# Mutating a helical minibinder against a YdcH family protein

The target is a YdcH family protein from an unclassified Sphingobium: MTLDTRETLDDLFPHDHAVLHALKLHNAHFRTLAQRHHLLTRQIYRIETDIEPACDERLEDLKKERLAILDDMSTLIAQQRS

The starting minibinder is: NRRRRRQYRREIIRYLRLIPRLTERLVEVIRENGDDDPNARPRIDQILDLIRDAIEIVIRDTRRLQQ

Backbone model:
Amino acid sequence: MTLDTRETLDDLFPHDHAVLHALKLHNAHFRTLAQRHHLLTRQIYRIETDIEPACDERLEDLKKERLAILDDMSTLIAQQRS
Amino acid sequence: NRRRRRQYRREIIRYLRLIPRLTERLVEVIRENGDDDPNARPRIDQILDLIRDAIEIVIRDTRRLQQ
């Protein structure tokens, strides 16, 4: 287990590596979402481990954004499977 | 504020629909790593954290609608 795992999407979608690869190559919107999800995951980690200070409201907003992005990516992955 | 209340309602519905997707992903991870793989536990924990976040947001947004 490492803190520098940049492939968290592969961990969340373990049966979709080919779909993830295709979306990363061919869908600019998906690439934007994936990059933002990665940045939010790192930022939330830093806040929750007290490396970076943030108020509760800011942490909540970051978590809301990450979940919204995950939902959007999940929809794109499901559409690609069909 | 009507706009804020509509936003909370949309968030609640969105995350209630996301939670079963996350639980299905958790089941897939458990099945794929069911032979006591030490790397499976951090993946399981990541998905559990996301599920907890979604539930907490739904609870908070629901309280905000009731105020």

The target site combines a nonpolar patch (Leu12, Phe13, Pro14, Leu67, Leu70) with acids (Asp11, Glu60, Asp71, Asp72) and bases (Lys63, Lys64, Arg66). Two binder helices lie across it.

All structures and binding effects here are computed, not measured. Each candidate is made from the running best and compared with it, and every mutated residue is the binder's.

## Glu11 to Asp, Leu18 to Ile, Ile57 to Ser

In the first helix, Glu11 pairs with target Lys64 and Leu18 rests on target Leu67 and Asp71. In the second, Ile57 leans on the same lysine. These mutations likely leave complex formation unaffected, so the start stays. Ile18 keeps leucine's contacts, while the shorter Asp11 and Ser57 largely withdraw, apparently at little net cost.

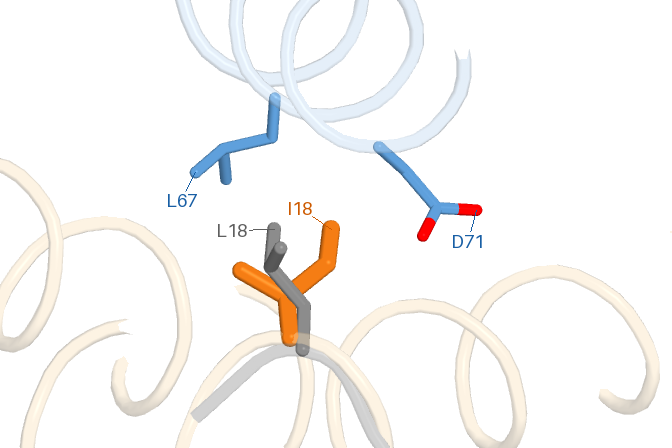
Leu18 to Ile beside target Leu67 and Asp71, with the old side chain gray, the new orange and the target blue. These views use one predicted model apiece and draw its polar contacts as dashes; the description keeps to bonds found in a majority of the models.

## Glu11 to Tyr, Tyr15 to Asp, Leu18 to Lys, Arg25 to Phe

Glu11 and Tyr15 engage target Lys64, Tyr15 and Leu18 cover target Leu67, and Arg25 meets target Phe13. The thing to know is that this set greatly weakens the predicted interaction. No reliable complex emerges, perhaps because two charges now face nonpolar Leu67.

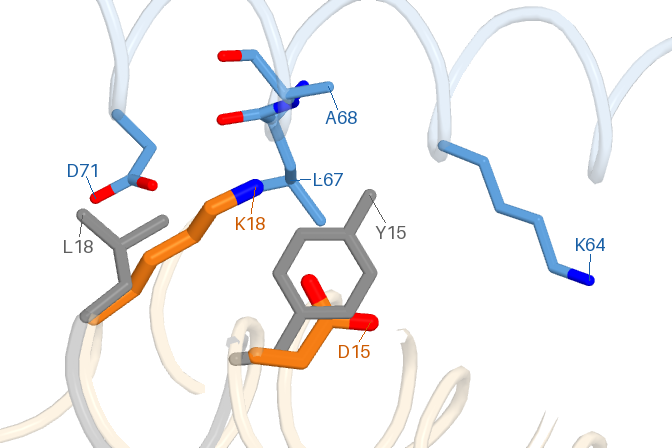
Leu18 to Lys and Tyr15 to Asp, overlaid on the earlier pose near target Lys64, Leu67 and Asp71.

## Glu28 to Arg, Ile47 to Leu

Glu28 lies against target His15, and Ile47 grazes target Leu12. The pair appears to have no effect on predicted binding and is dropped. Arg28 keeps the histidine contact and Leu47 settles against Leu12, seemingly too modest a change to matter.

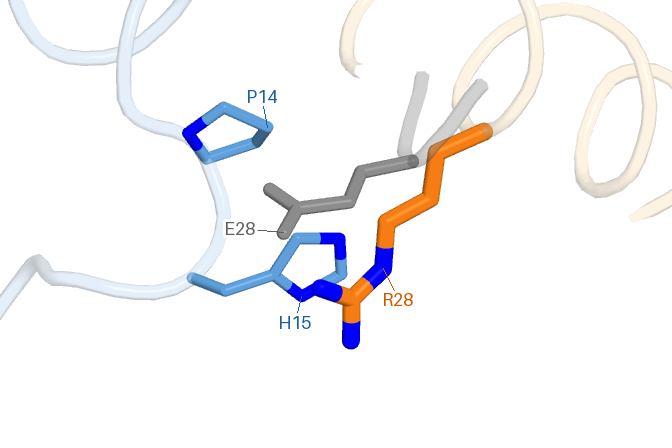
Glu28 to Arg beside target Pro14 and His15.

## Glu28 to Arg, Pro42 to Asp, Leu50 to Thr

Glu28 touches target His15, Pro42 has no lasting partner, and Leu50 contacts target Leu12 and Arg66. The predicted effect on binding is favorable, and this becomes the running best. Arg28 hydrogen-bonds to His15, Asp42 pairs with target Arg6, and Thr50 meets target Leu70. The new polar links may help, though no mutation is tested alone.

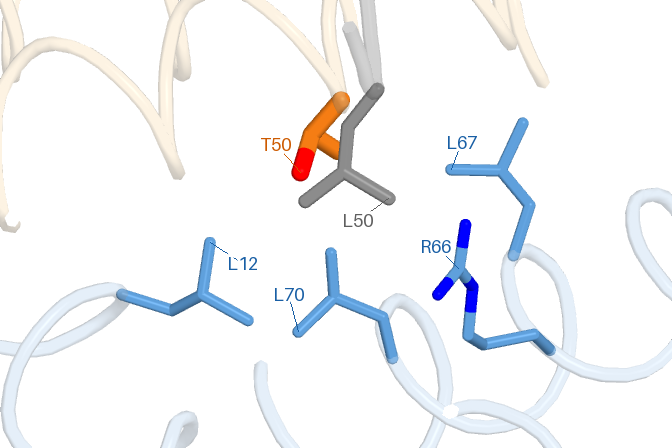
Leu50 to Thr among target Leu12, Arg66, Leu67 and Leu70.

## Arg14 to Phe, Leu18 to Tyr, Asp42 to Glu, Arg43 to Trp

Arg14 forms salt bridges with target Asp71 and Asp72 and a hydrogen bond to the target's Ala68 backbone. Leu18 touches target Leu67, Asp42 target Arg6, and Arg43 target Asp11 and Pro14. These mutations likely disfavor complex formation severely. No dependable pose results, plausibly because aromatic rings cannot replace arginines beside acids.

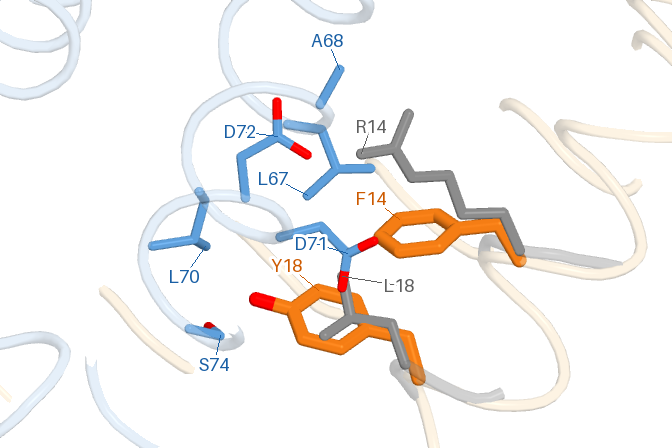
Arg14 to Phe and Leu18 to Tyr, overlaid on the earlier pose near target Leu67, Asp71 and Asp72.

## Tyr15 to Phe, Glu32 to Asn, Ile57 to Glu, Arg60 to Tyr

Tyr15 and Ile57 flank target Leu67, Glu32 hydrogen-bonds to target His15, and Arg60 skims target Glu60. Together the mutations sharply weaken the modelled interaction, leaving its geometry uncertain. A charged Glu57 beside Leu67 is one possible cause.

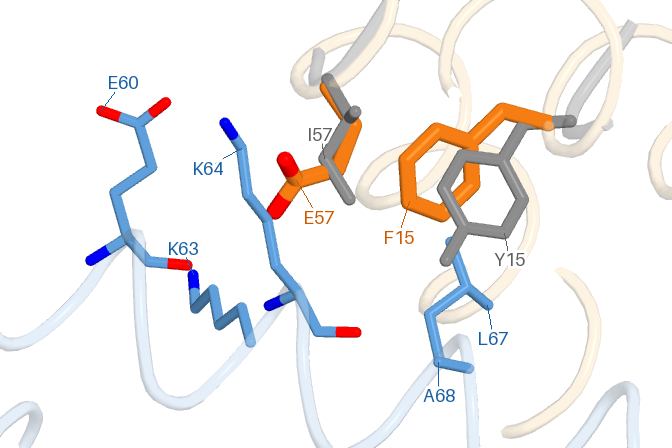
Ile57 to Glu and Tyr15 to Phe, overlaid on the earlier pose near target Lys64 and Leu67.

## Tyr15 to Glu, Arg28 to Met, Arg43 to Tyr, Glu56 to Tyr

On the target, Tyr15 contacts Leu67 and Ala68, Arg28 bonds to His15, Arg43 meets Asp11 and Pro14, and Glu56 brushes Lys63. This set appears to impair predicted binding badly. Again an acid at position 15 accompanies an unreliable complex, suggesting a need for nonpolar cover there.

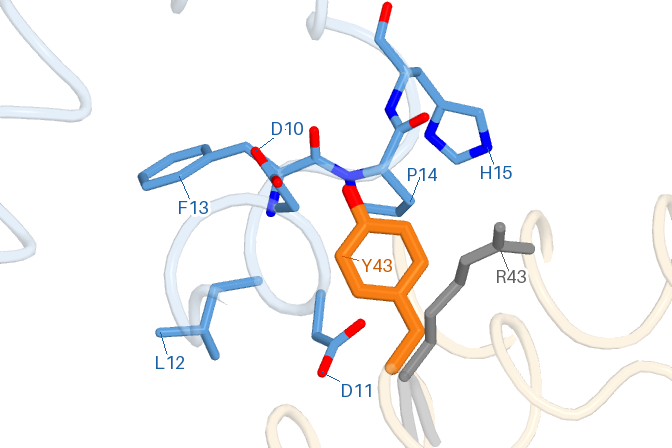
Arg43 to Tyr, overlaid on the earlier pose near target Asp11 and Pro14.

## Glu11 to Asp, Tyr15 to Phe

Glu11 pairs with target Lys64, while Tyr15 touches target Leu67 and bonds to the target's Ala68 backbone. The computed effect is favorable, and both mutations carry forward. Asp11 keeps the salt bridge, and Phe15 lies across Lys64, Leu67 and Ala68. The ring seems to matter more than the hydroxyl.

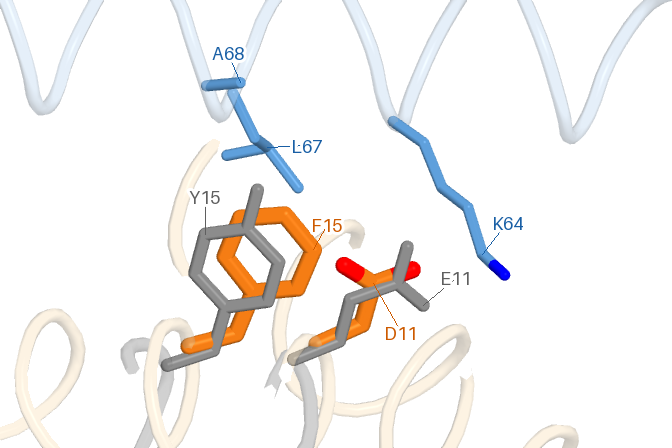
Tyr15 to Phe and Glu11 to Asp beside target Lys64, Leu67 and Ala68.

## Leu22 to Phe, Glu32 to Gln, Asp42 to Tyr, Ile47 to Leu

Leu22 makes no steady contact, Glu32 bonds to target His15, and Asp42 and Ile47 only graze the target around its Asp11. These mutations likely favor complex formation, giving a new running best. Phe22 reaches target Leu12, Phe13 and Leu70, Leu47 joins it on Leu12, Tyr42 meets target Arg6, and Gln32 keeps the hydrogen bond. Fuller burial of the nonpolar patch is a plausible reason.

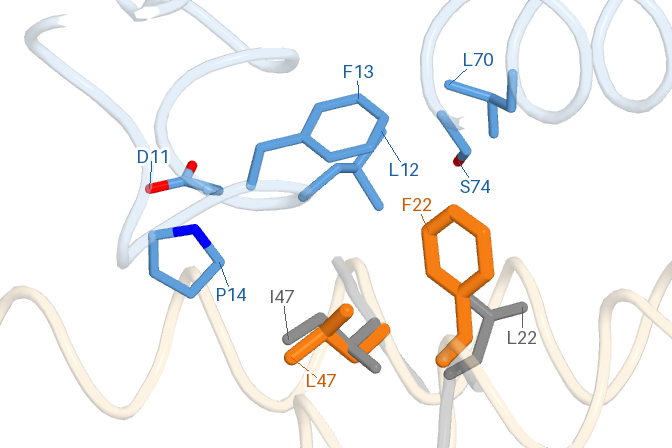
Leu22 to Phe and Ile47 to Leu around target Leu12, Phe13 and Leu70.

## Leu18 to Val, Thr50 to Ser

Leu18 contacts target Leu67 and Asp71, and Thr50 lightly touches target Leu12, Leu67 and Leu70. The main point is that this pair greatly weakens the predicted interaction. Ser50 keeps the light contacts, but Val18 and binder Ala54 both lose Leu67. Trimming two side chains probably loosens the core.

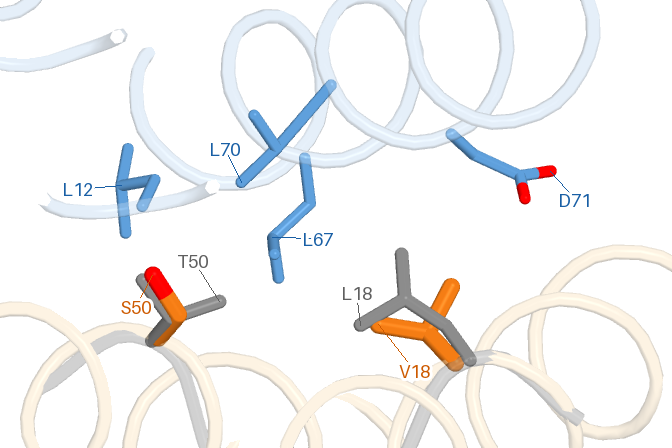
Leu18 to Val and Thr50 to Ser near target Leu12, Leu67, Leu70 and Asp71.

## Arg14 to Lys, Arg28 to Leu, Ala54 to Gly

Arg14 holds target Ala68, Asp71 and Asp72, Arg28 touches target His15, and Ala54 sits on target Leu67. The trio appears to impair modelled binding heavily. Leu28 keeps its contact, but Lys14 loses the salt bridges and hydrogen bond, and Gly54 scarcely reaches Leu67. Lysine may lack the reach and multiple donors of arginine, and glycine can destabilize a helix.

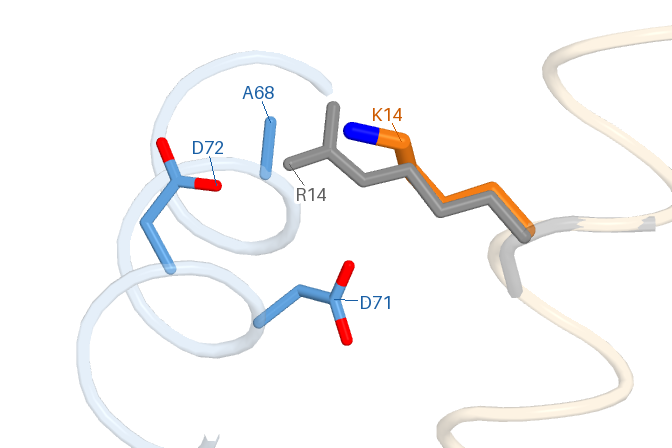
Arg14 to Lys beside target Ala68, Asp71 and Asp72.

## Tyr8 to Glu, Tyr42 to His, Arg64 to His

Tyr8 grazes target Lys64, Tyr42 rests on target Arg6, and Arg64 pairs with target Glu60. The predicted effect is unfavorable, so the running best stands. All three contacts disappear, along with the salt bridges of binder Asp11 and Arg43, suggesting that both ends of the interface loosen.

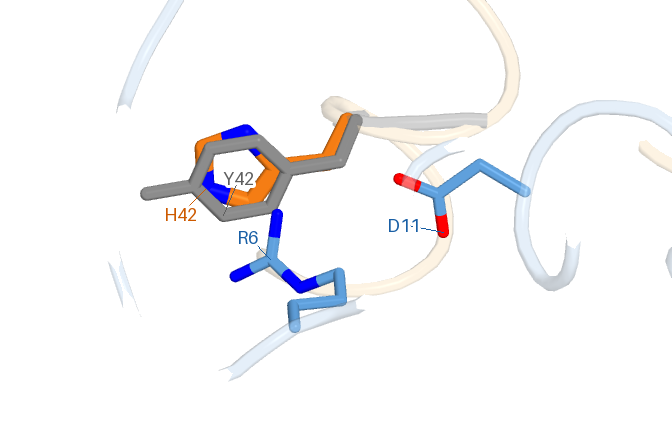
Tyr42 to His near target Arg6 and Asp11.

## Arg28 to Gln, Arg43 to Gly, Leu47 to Lys, Asp53 to Glu

On the target, Arg28 touches His15, Arg43 pairs with Asp11, Leu47 covers Leu12, and Asp53 bridges Lys63 and Arg66. This set likely disfavors complex formation strongly. The pose shifts: Gln28 and Gly43 largely disengage, Lys47 bonds to the Leu12 backbone, and Glu53 keeps only its Arg66 bridge. Binder Arg14 also loses target Asp71, so the cost is probably distributed.

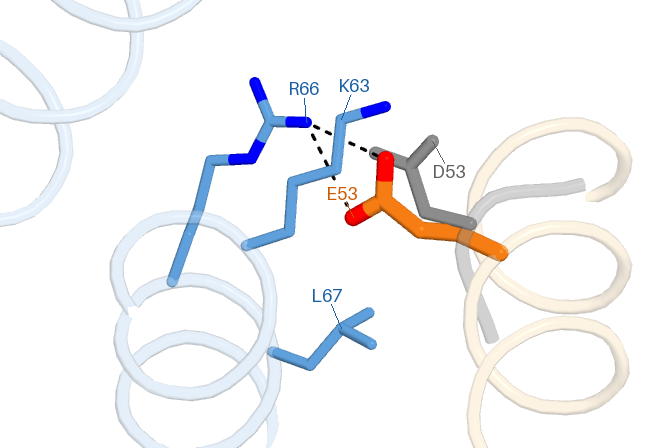
Asp53 to Glu beside target Lys63, Arg66 and Leu67.

## Arg21 to Pro, Gln32 to Asp, Asp53 to Ser, Asp61 to Pro

Arg21 pairs with target Asp71, Gln32 with target His15, Asp53 with target Lys63 and Arg66, and Asp61 with target Lys64. The mutations weaken the computed interaction by a wide margin. All these polar links vanish, and the prolines probably strain both helices.

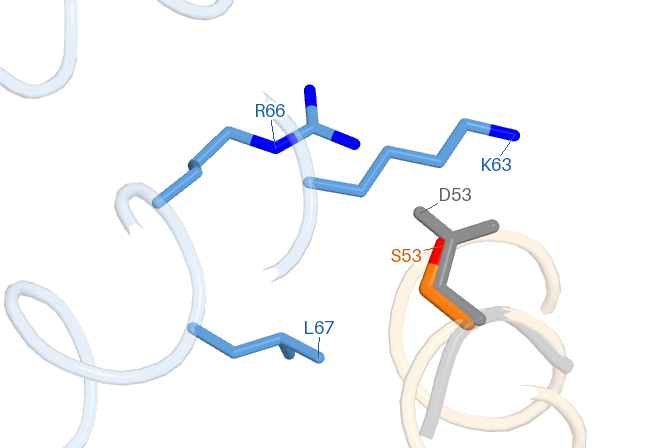
Asp53 to Ser beside target Lys63, Arg66 and Leu67.

## Arg25 to Leu, Arg64 to Glu

Arg25 lies on target Phe13, and Arg64 pairs with target Glu60. This change appears to impair predicted binding. Leu25 contacts target Pro14 instead, and Glu64 finds no partner. As with histidine at position 64, losing the Glu60 salt bridge may contribute.

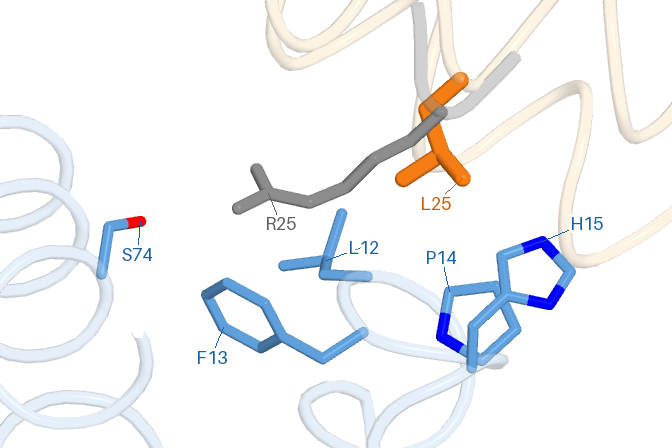
Arg25 to Leu near target Phe13 and Pro14.

## Asp11 to Gly, Leu18 to Met, Ala54 to Ile, Asp61 to Arg

Asp11 and Asp61 both pair with target Lys64, while Leu18 and Ala54 contact target Leu67. The predicted effect is very unfavorable, with no trustworthy pose. Lys64 would lose both acids and face a positive charge, and Ile54 may crowd Leu67.

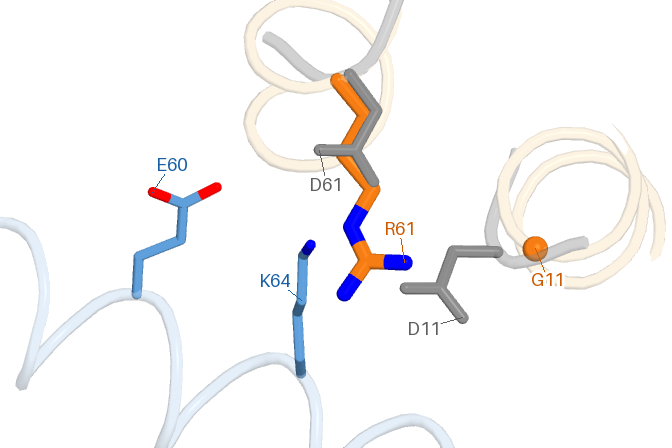
Asp61 to Arg and Asp11 to Gly, overlaid on the earlier pose near target Glu60 and Lys64.

## Arg43 to Gln, Leu47 to Ile, Thr50 to Pro

Arg43 engages target Asp11 and Pro14, Leu47 covers target Leu12, and Thr50 skims the target's leucines. These mutations likely disfavor complex formation greatly. The binder docks differently, with Gln43 and Ile47 out of contact and Pro50 grazing target Asp4 and Arg6. Proline may distort the second helix.

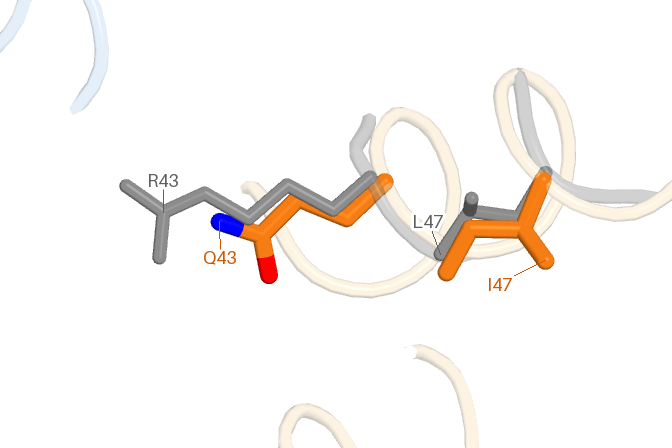
Arg43 to Gln and Leu47 to Ile, with the old binder overlaid on the new pose and no target residue near enough to draw.

## The resulting design

The overall best is the candidate that introduces Phe22: NRRRRRQYRRDIIRFLRLIPRFTERLVRVIRQNGDDDPNARYRIDQLLDTIRDAIEIVIRDTRRLQQ

It differs from the start by Asp11, Phe15, Phe22, Arg28, Gln32, Tyr42, Leu47 and Thr50. It is predicted to bind far better, with a confidently modelled interface.

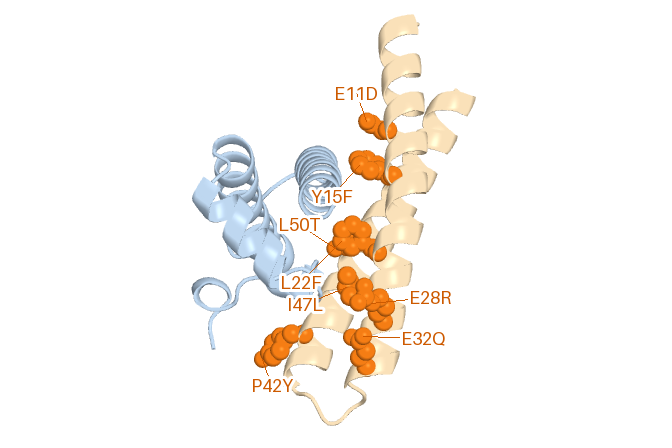
The final complex, with the target pale blue, the binder pale orange and the changed side chains as orange spheres.

## What this target wants from a binder

The predictions favor a nonpolar center: binder Phe15, Leu18 and Ala54 around target Leu67, with Phe22 and Leu47 over target Leu12. Around it they favor matched charges: binder Arg14 and Arg21 for target Asp71, Arg43 for target Asp11, and Arg64 for target Glu60. Acids at binder positions 11, 53 and 61 meet the target's Lys63, Lys64 and Arg66, and Gln32 supplies a hydrogen bond to target His15.

Because mutations come in groups, single positions remain uncertain. The predictions nevertheless argue against acids at position 15, shrinking Leu18, replacing Arg14 or Arg43, reversing paired charges, and placing proline or glycine within the helices.